# Interface changes in a minibinder against an Acidobacteriota DUF1801 protein

The target was a DUF1801 domain-containing protein from an Acidobacteriota bacterium.

Target sequence: MATSSDFEAIFARLRSILAPHSVRLSVKADAPDHYCLEIPLSPKVNKGFPVGWVKIGRGYVSYHFMPVYMFPELRASISQKLRARMQGKSCFNFKVVDEDLFKELEQVTEKGFAIAKDAGYEP

The site spanned several strands, neighbouring loops and a stretch of helix. It mixed nonpolar and aromatic target residues, including F49, W53, Y60, M66, Y69 and Y121, with basic ones such as R58, K89 and K95.

The binder was a 78-residue minibinder with this starting sequence: SSELLEELLVFLIDLKEDEIEFFEELQDILEELDDDEEEEKEEVEARIEAVEDNIEFIEEFIEELRKHLRERAAAAAQ

Predicted starting complex, target first:
Amino acid sequence: MATSSDFEAIFARLRSILAPHSVRLSVKADAPDHYCLEIPLSPKVNKGFPVGWVKIGRGYVSYHFMPVYMFPELRASISQKLRARMQGKSCFNFKVVDEDLFKELEQVTEKGFAIAKDAGYEP
Amino acid sequence: SSELLEELLVFLIDLKEDEIEFFEELQDILEELDDDEEEEKEEVEARIEAVEDNIEFIEEFIEELRKHLRERAAAAAQ
Repeated sequence: MATSSDFEAIFARLRSILAPHSVRLSVKADAPDHYCLEIPLSPKVNKGFPVGWVKIGRGYVSYHFMPVYMFPELRASISQKLRARMQGKSCFNFKVVDEDLFKELEQVTEKGFAIAKDAGYEP
Repeated sequence: SSELLEELLVFLIDLKEDEIEFFEELQDILEELDDDEEEEKEEVEARIEAVEDNIEFIEEFIEELRKHLRERAAAAAQ
């Protein structure tokens, strides 16, 4: 059975996938149970588009990455094992540490940001 | 640009609609489970909670983006 300490370990690992991207994105939330990155929409308005976030919930630690929803080619590239953790088209739910899946998710995240930048969503 | 912001709003609305449909599917599944299927019920309930959190979070972003677009339209009219 997953415990709160297991969820904290999962959260920390998933946060580590998003955190390096904060150097060019806005951090909307940075809390022990929630981390959210936004693509800045305007330098004159302090608002952004939520692109990725991770949150500790009651039943799961959830990793959200909007490019998986926005870009079908990215979604099609996800392995069947990682897809089994998907809820909907942009959210991945985890109850246990699975480093192979987290490494794939890291690769998906890097590819998704590259696609989003080429499409003009990043400044 | 306002065009990009409107496109992002459409993506968020579509995502919210997909999450609502999934929420309804999970509720149907929960209602069909028998009283002695406790482990399956707990799993579905956990997924329902996750979907509810997702919907609430997406709604907040939709409202923030709509407000921003209204502010830009008002500024452009001046």

Its helix 1 lay against target F49, Y69 and Y121, while helix 2 ran from target Y60 past W53 to V45. Each trial was compared with the parent, the best design up to that point. All structures were predicted, and outcomes came from comparing the modelled interfaces, not from measurements. Residues below belong to the binder unless marked as the target's.

## 1. E71L

E71L, late in helix 2, made no appreciable difference in silico. The glutamate had only grazed target K47, and the leucine found no stable partner, so there was apparently little to lose or gain. The starting design remained the parent.

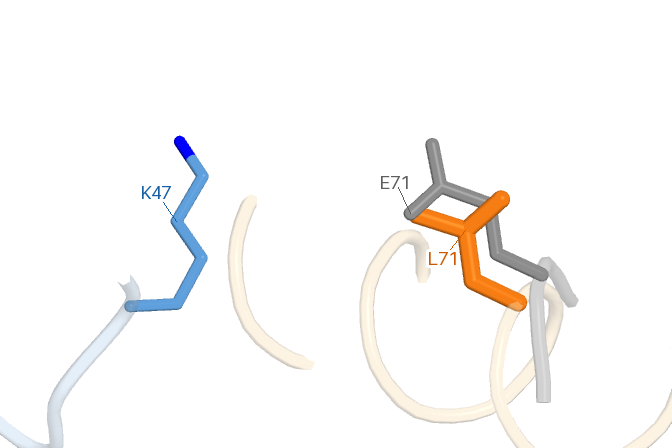
E71L beside target K47, with the old side chain in gray, the new one in orange and target residues in blue. In every panel, a dashed line is a polar contact in that particular model; the text goes by what most predictions agree on, which may be fewer bonds.

## 2. A46W+E49Q

A46W+E49Q came out level with the parent and was not kept. On helix 2, the tryptophan packed against target Y60, N93 and K95, where alanine had hardly reached the surface. However, Q49 gave up the salt bridge to target R58, and R47 stopped packing against target Y60. These effects may have cancelled.

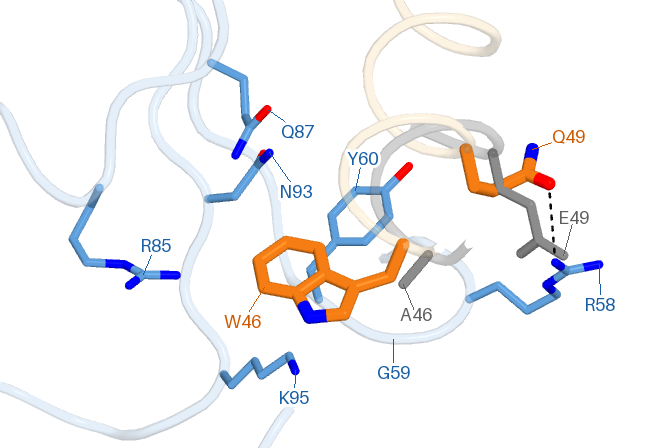
A46W+E49Q with nearby target residues, including R58, Y60, N93 and K95.

## 3. F57M+E64D

The helix 2 pair F57M+E64D was predicted to be neutral, leaving the parent in place. Methionine kept the ring's contact with target W53 but not with target C36. D64 formed a salt bridge to target K47, replacing a marginal contact with target K28, and F61 gained packing against target W53.

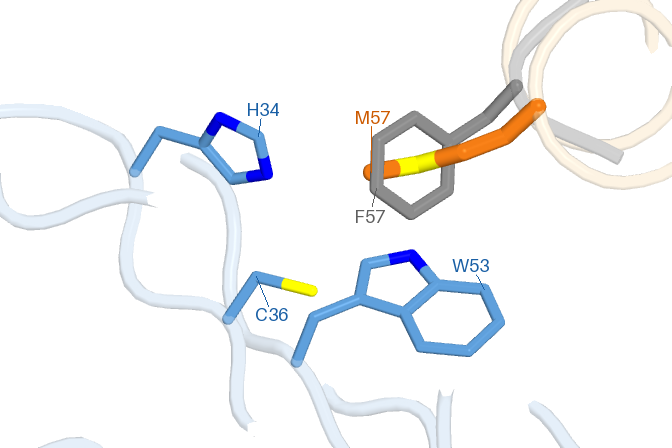
F57M next to target H34, C36 and W53.

## 4. E7L+V51R

E7L+V51R gave a predicted loss and was discarded. In the parent, E7 on helix 1 hydrogen-bonded to target Y121, and V51 on helix 2 rested against target Q87. The variant could not be placed reliably on the target, so its contacts offered no explanation, and neither change could be singled out.

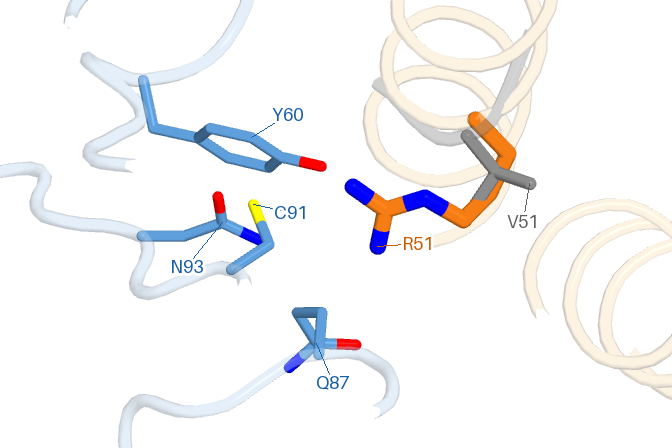
V51R among target Y60, Q87, C91 and N93.

## 5. H68Y

With H68Y, the design matched the parent in silico, and the change was dropped. The larger ring on helix 2 kept the contact with target V45 and also reached target L41. Elsewhere, L12 lost its packing against target F49, which may have offset the addition.

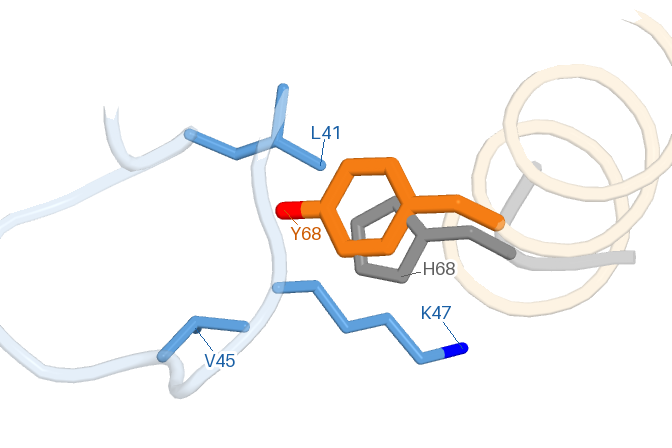
H68Y near target L41, V45 and K47.

## 6. A46I+A50V

A46I+A50V outperformed the parent in silico and replaced it. Both helix 2 alanines had only skimmed the target, whereas I46 packed against target G59 and Y60, and V50 against target Q87. R47 moved its packing from target Y60 to target Q87, adding a backbone hydrogen bond there, and F61 met target W53. The branched side chains probably filled space that methyl groups had left open, though their separate contributions were not resolved.

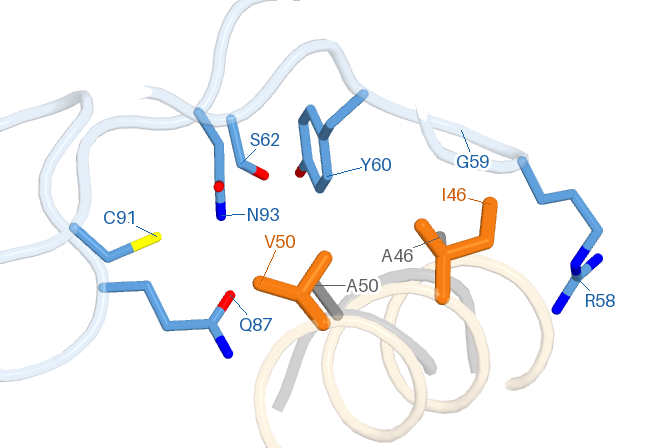
A46I+A50V facing target residues that include R58, G59, Y60 and Q87.

## 7. L8I+E43M

L8I+E43M underperformed in silico and was not kept. On helix 1, I8 touched target F49 and Y121 as leucine had, although nearby F11 shifted from target Y69 to target Y121. On helix 2, M43 lost the glutamate's hydrogen bond to target Y60 and salt bridge to target K95. Those missing polar contacts were a plausible cause, but L8I could also have contributed.

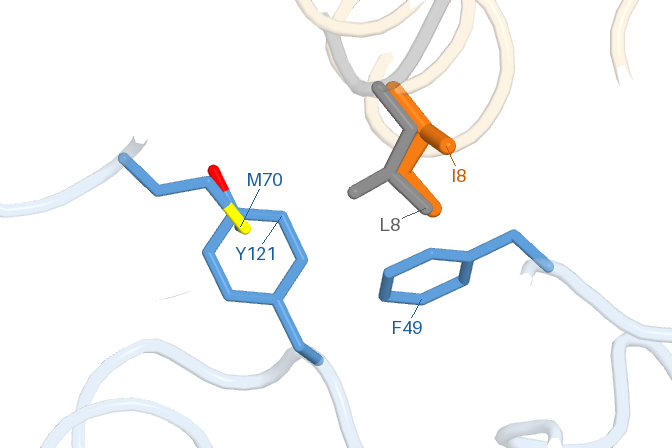
L8I with target F49, M70 and Y121.

## 8. R47M+D53N

R47M+D53N, both on helix 2, produced a predicted loss, so the parent stood. Methionine lay against target Y60 in place of the arginine's hydrogen bonds and packing with target Q87. Uncharged N53 lost the salt bridge to target K55. Although E19 gained a hydrogen bond to target Q87, V50 left that residue, and D18 and E43 lost their hydrogen bonds to target Y69 and Y60. Either change could have unsettled this polar network.

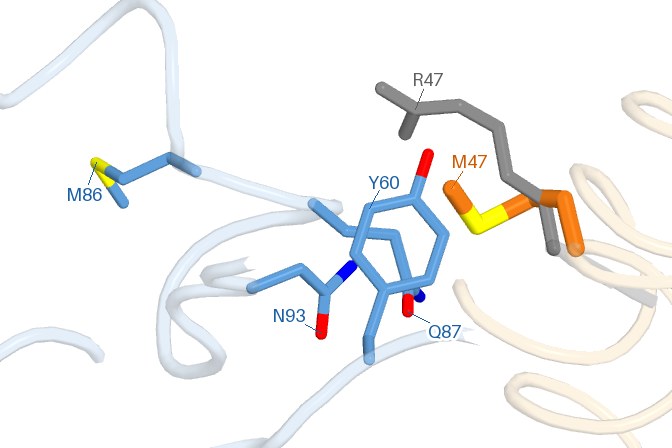
R47M beside target Y60, M86, Q87 and N93.

## 9. D18W+K67Q

The D18W+K67Q variant underperformed the parent in silico and was set aside. On helix 1, tryptophan packed against target G88 and K89, at the cost of the aspartate's salt bridge to target K89 and hydrogen bond to target Y69. E7 and L15 also lost hydrogen bonds. On helix 2, Q67 removed a positive charge close to target K47. That relief and the added bulk apparently did not repay the lost polar contacts.

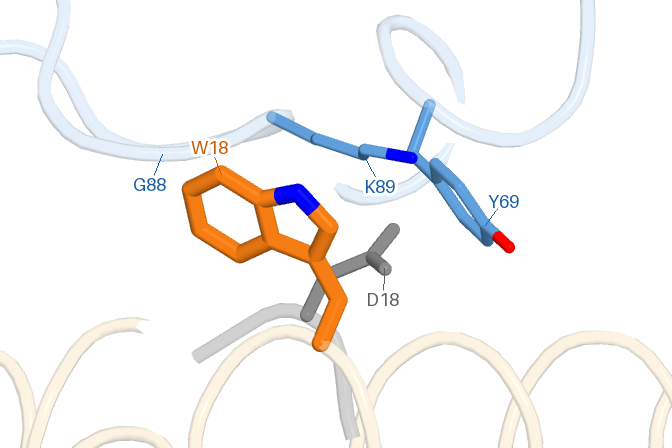
D18W alongside target Y69, G88 and K89.

## 10. V51D+E64D

V51D+E64D left the prediction essentially unchanged and was not adopted. In this parent, position 51 only brushed target Q87, whether as valine or aspartate. D64 traded a salt bridge to target K28 for one to target K47 and moved clear of the like-charged target E38. E71 lost its own bridge to target K47, so the charge pairs seemed merely rearranged.

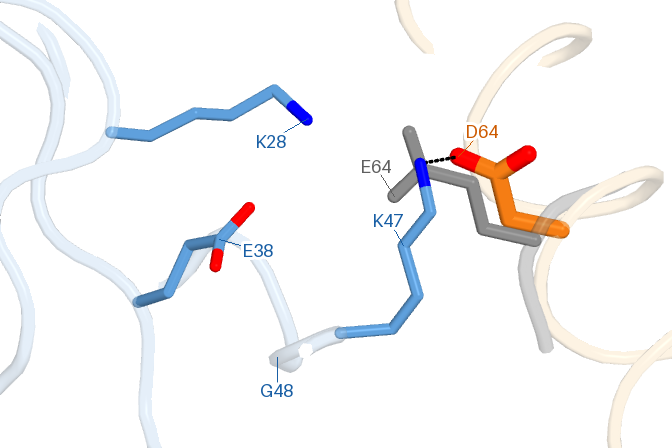
E64D among target K28, E38, K47 and G48.

## 11. E45A+E71D

E45A+E71D brought neither a predicted gain nor a loss, and the parent was retained. Position 45 stayed at the fringe of target R58. The shorter D71 lost the salt bridge to target K47, suggesting that this pairing late in helix 2 mattered little.

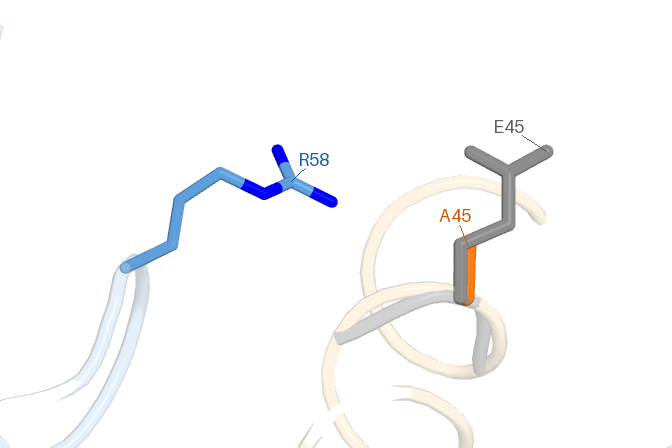
E45A next to target R58.

## 12. E42S+E43D

E42S+E43D performed on a par with the parent in silico and was not carried forward. Serine gave up a salt bridge to target R58, while R47 regained packing against target Y60. Unlike the methionine of trial 7, D43 preserved both the hydrogen bond to target Y60 and the salt bridge to target K95, so either acid appeared to serve.

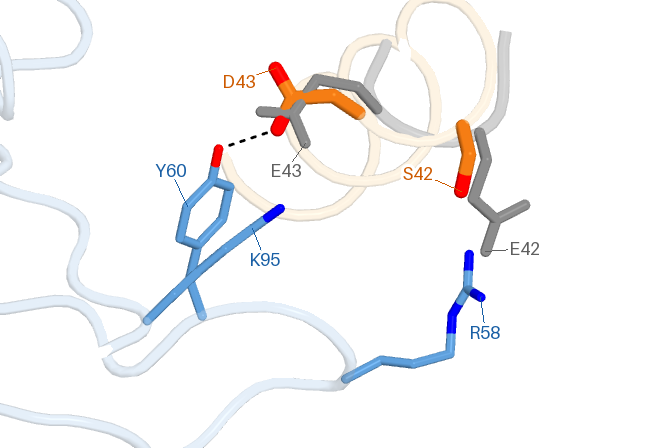
E42S+E43D with target R58, Y60 and K95.

## 13. L15F+F61W

L15F+F61W yielded a predicted gain and became the parent. On helix 1, F15 retained the leucine's contacts with target M66 and Y69. On helix 2, F61 had packed against target P50 and W53. The tryptophan lay against target K28 and P50 and hydrogen-bonded to target E38 and the backbone of target G48. Nearby, E64 left target K28 and E38 for target K47. An indole offers a broader face and a hydrogen-bond donor, which may have suited this partly polar patch, but neither change was tested alone.

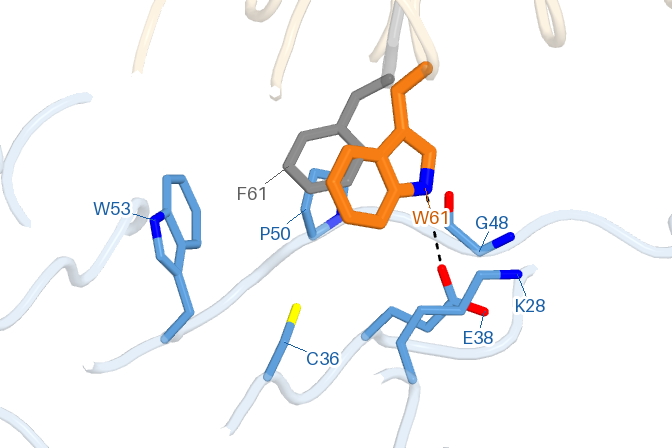
F61W surrounded by target K28, C36, E38, G48, P50 and W53.

## 14. N54V

N54V outperformed the parent in silico and was carried forward. This helix 2 asparagine had hydrogen-bonded to target H64, which valine scarcely touched. F15 gained packing against target S90, while F11 and D14 lost theirs against target Y69. The contacts did not readily explain the result, although valine may have been less costly to shield from water than an amide.

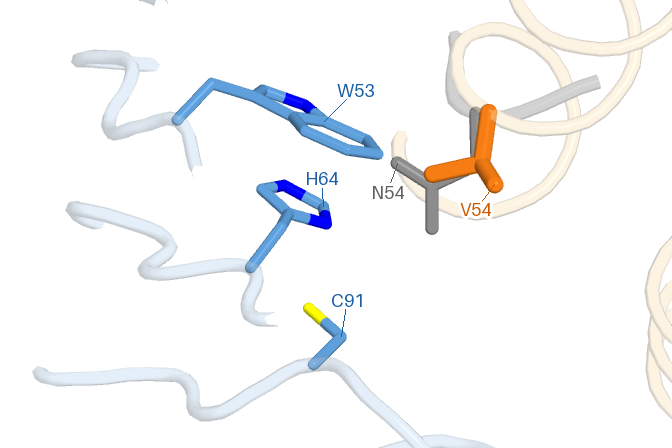
N54V near target W53, H64 and C91.

## 15. D14S

D14S had no clear predicted effect and was not kept. The aspartate on helix 1 had made a backbone hydrogen bond with target Y69, and serine also hydrogen-bonded to that tyrosine. In this parent, the exchange appeared even.

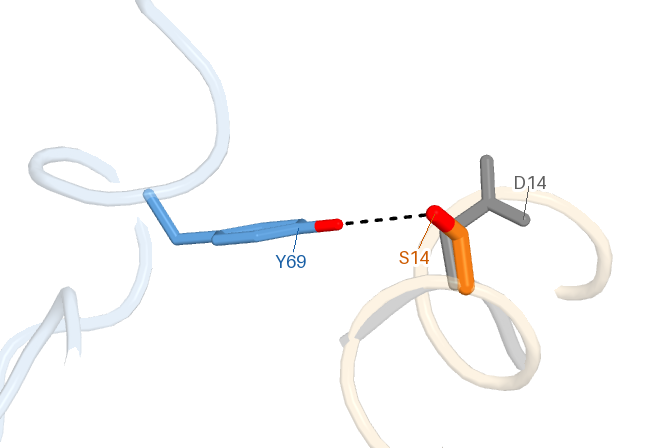
D14S beside target Y69.

## 16. D53E+E64K

D53E+E64K was neutral in silico, so the parent stayed. E53 maintained the salt bridge to target K55 that asparagine had lost in trial 8. K64 gave up packing against target N46 and K47 and put a positive charge near target K28. New contacts from L4 to target G120 and from H68 to target L41 may have compensated.

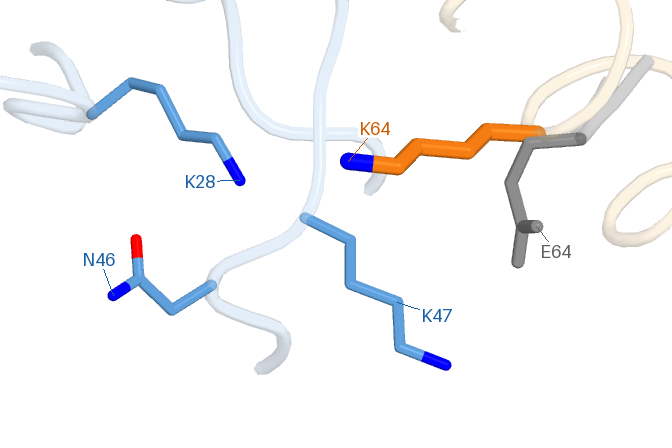
E64K with target K28, N46 and K47.

## 17. L5H+F11I

The helix 1 pair L5H+F11I gave a predicted gain and took over as parent. Histidine rested against target L41 just as leucine had. Where F11 had packed only against target M70, the smaller I11 also reached target F49, Y69 and Y121. Further packing appeared between E7 and target Y121, L12 and target P50, and L65 and target L41. Isoleucine may have let the helix settle more snugly among the aromatic rings, though a role for H5 could not be excluded.

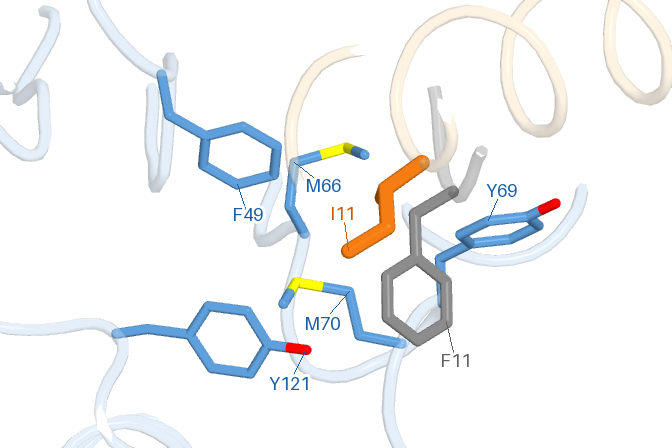
F11I among target F49, M66, Y69, M70 and Y121.

## 18. D14S

D14S, applied this time to the parent from trial 17, underperformed in silico and was discarded. Serine kept the backbone hydrogen bond with target Y69 and added a further hydrogen bond to it, while distant L65 lost its packing against target L41. The local contacts did not account for the loss. Together with trial 15, this suggested that a change's effect can depend on its parent.

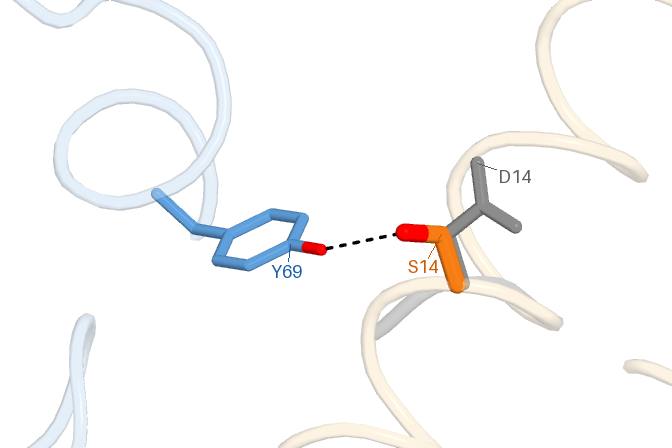
D14S shown with target Y69.

## The final design

The best design came from trial 17 and outperformed the starting design in silico by a wide margin. It carried L5H+F11I+L15F+A46I+A50V+N54V+F61W.

Final sequence: SSELHEELLVILIDFKEDEIEFFEELQDILEELDDDEEEEKEEVEIRIEVVEDVIEFIEEWIEELRKHLRERAAAAAQ

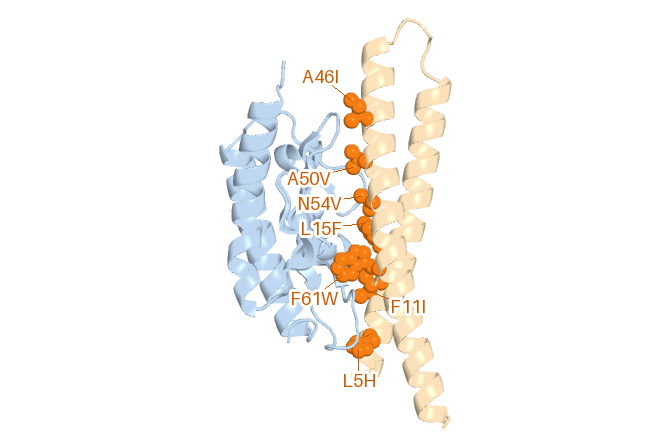
The whole final complex, with the target in pale blue, the binder in pale orange and side chains that differ from the start as orange spheres.

## What the target wanted from a binder

Along helix 1, the predictions favored a well-fitted nonpolar face, with L8, I11, L12 and F15 covering target F49, M66, Y69, M70 and Y121. Along helix 2, they favored branched side chains at I46 and V50, against target Y60 and Q87, valine over asparagine at position 54, and tryptophan at position 61 near target K28, E38 and P50. Only N54V was shown to help on its own, as the other gains came in pairs.

The predictions also favored keeping the surrounding polar contacts: acids at positions 18, 43 and 53 opposite target K89, K95 and K55, respectively, R47 at target Q87, and possibly E7 at target Y121. Every variant that put an uncharged residue at one of these positions underperformed, though each carried a second change. Swapping one acid for the other was tolerated at 43 and 53, and the changes tried at 42, 45, 49, 64, 68 and 71 had little predicted effect.

The models argued against trading those polar contacts for hydrophobic bulk, and against serine at position 14 in the final background. Size alone was a poor guide, since the favored design used isoleucine at both 11 and 46, where larger aromatic rings had also been modelled.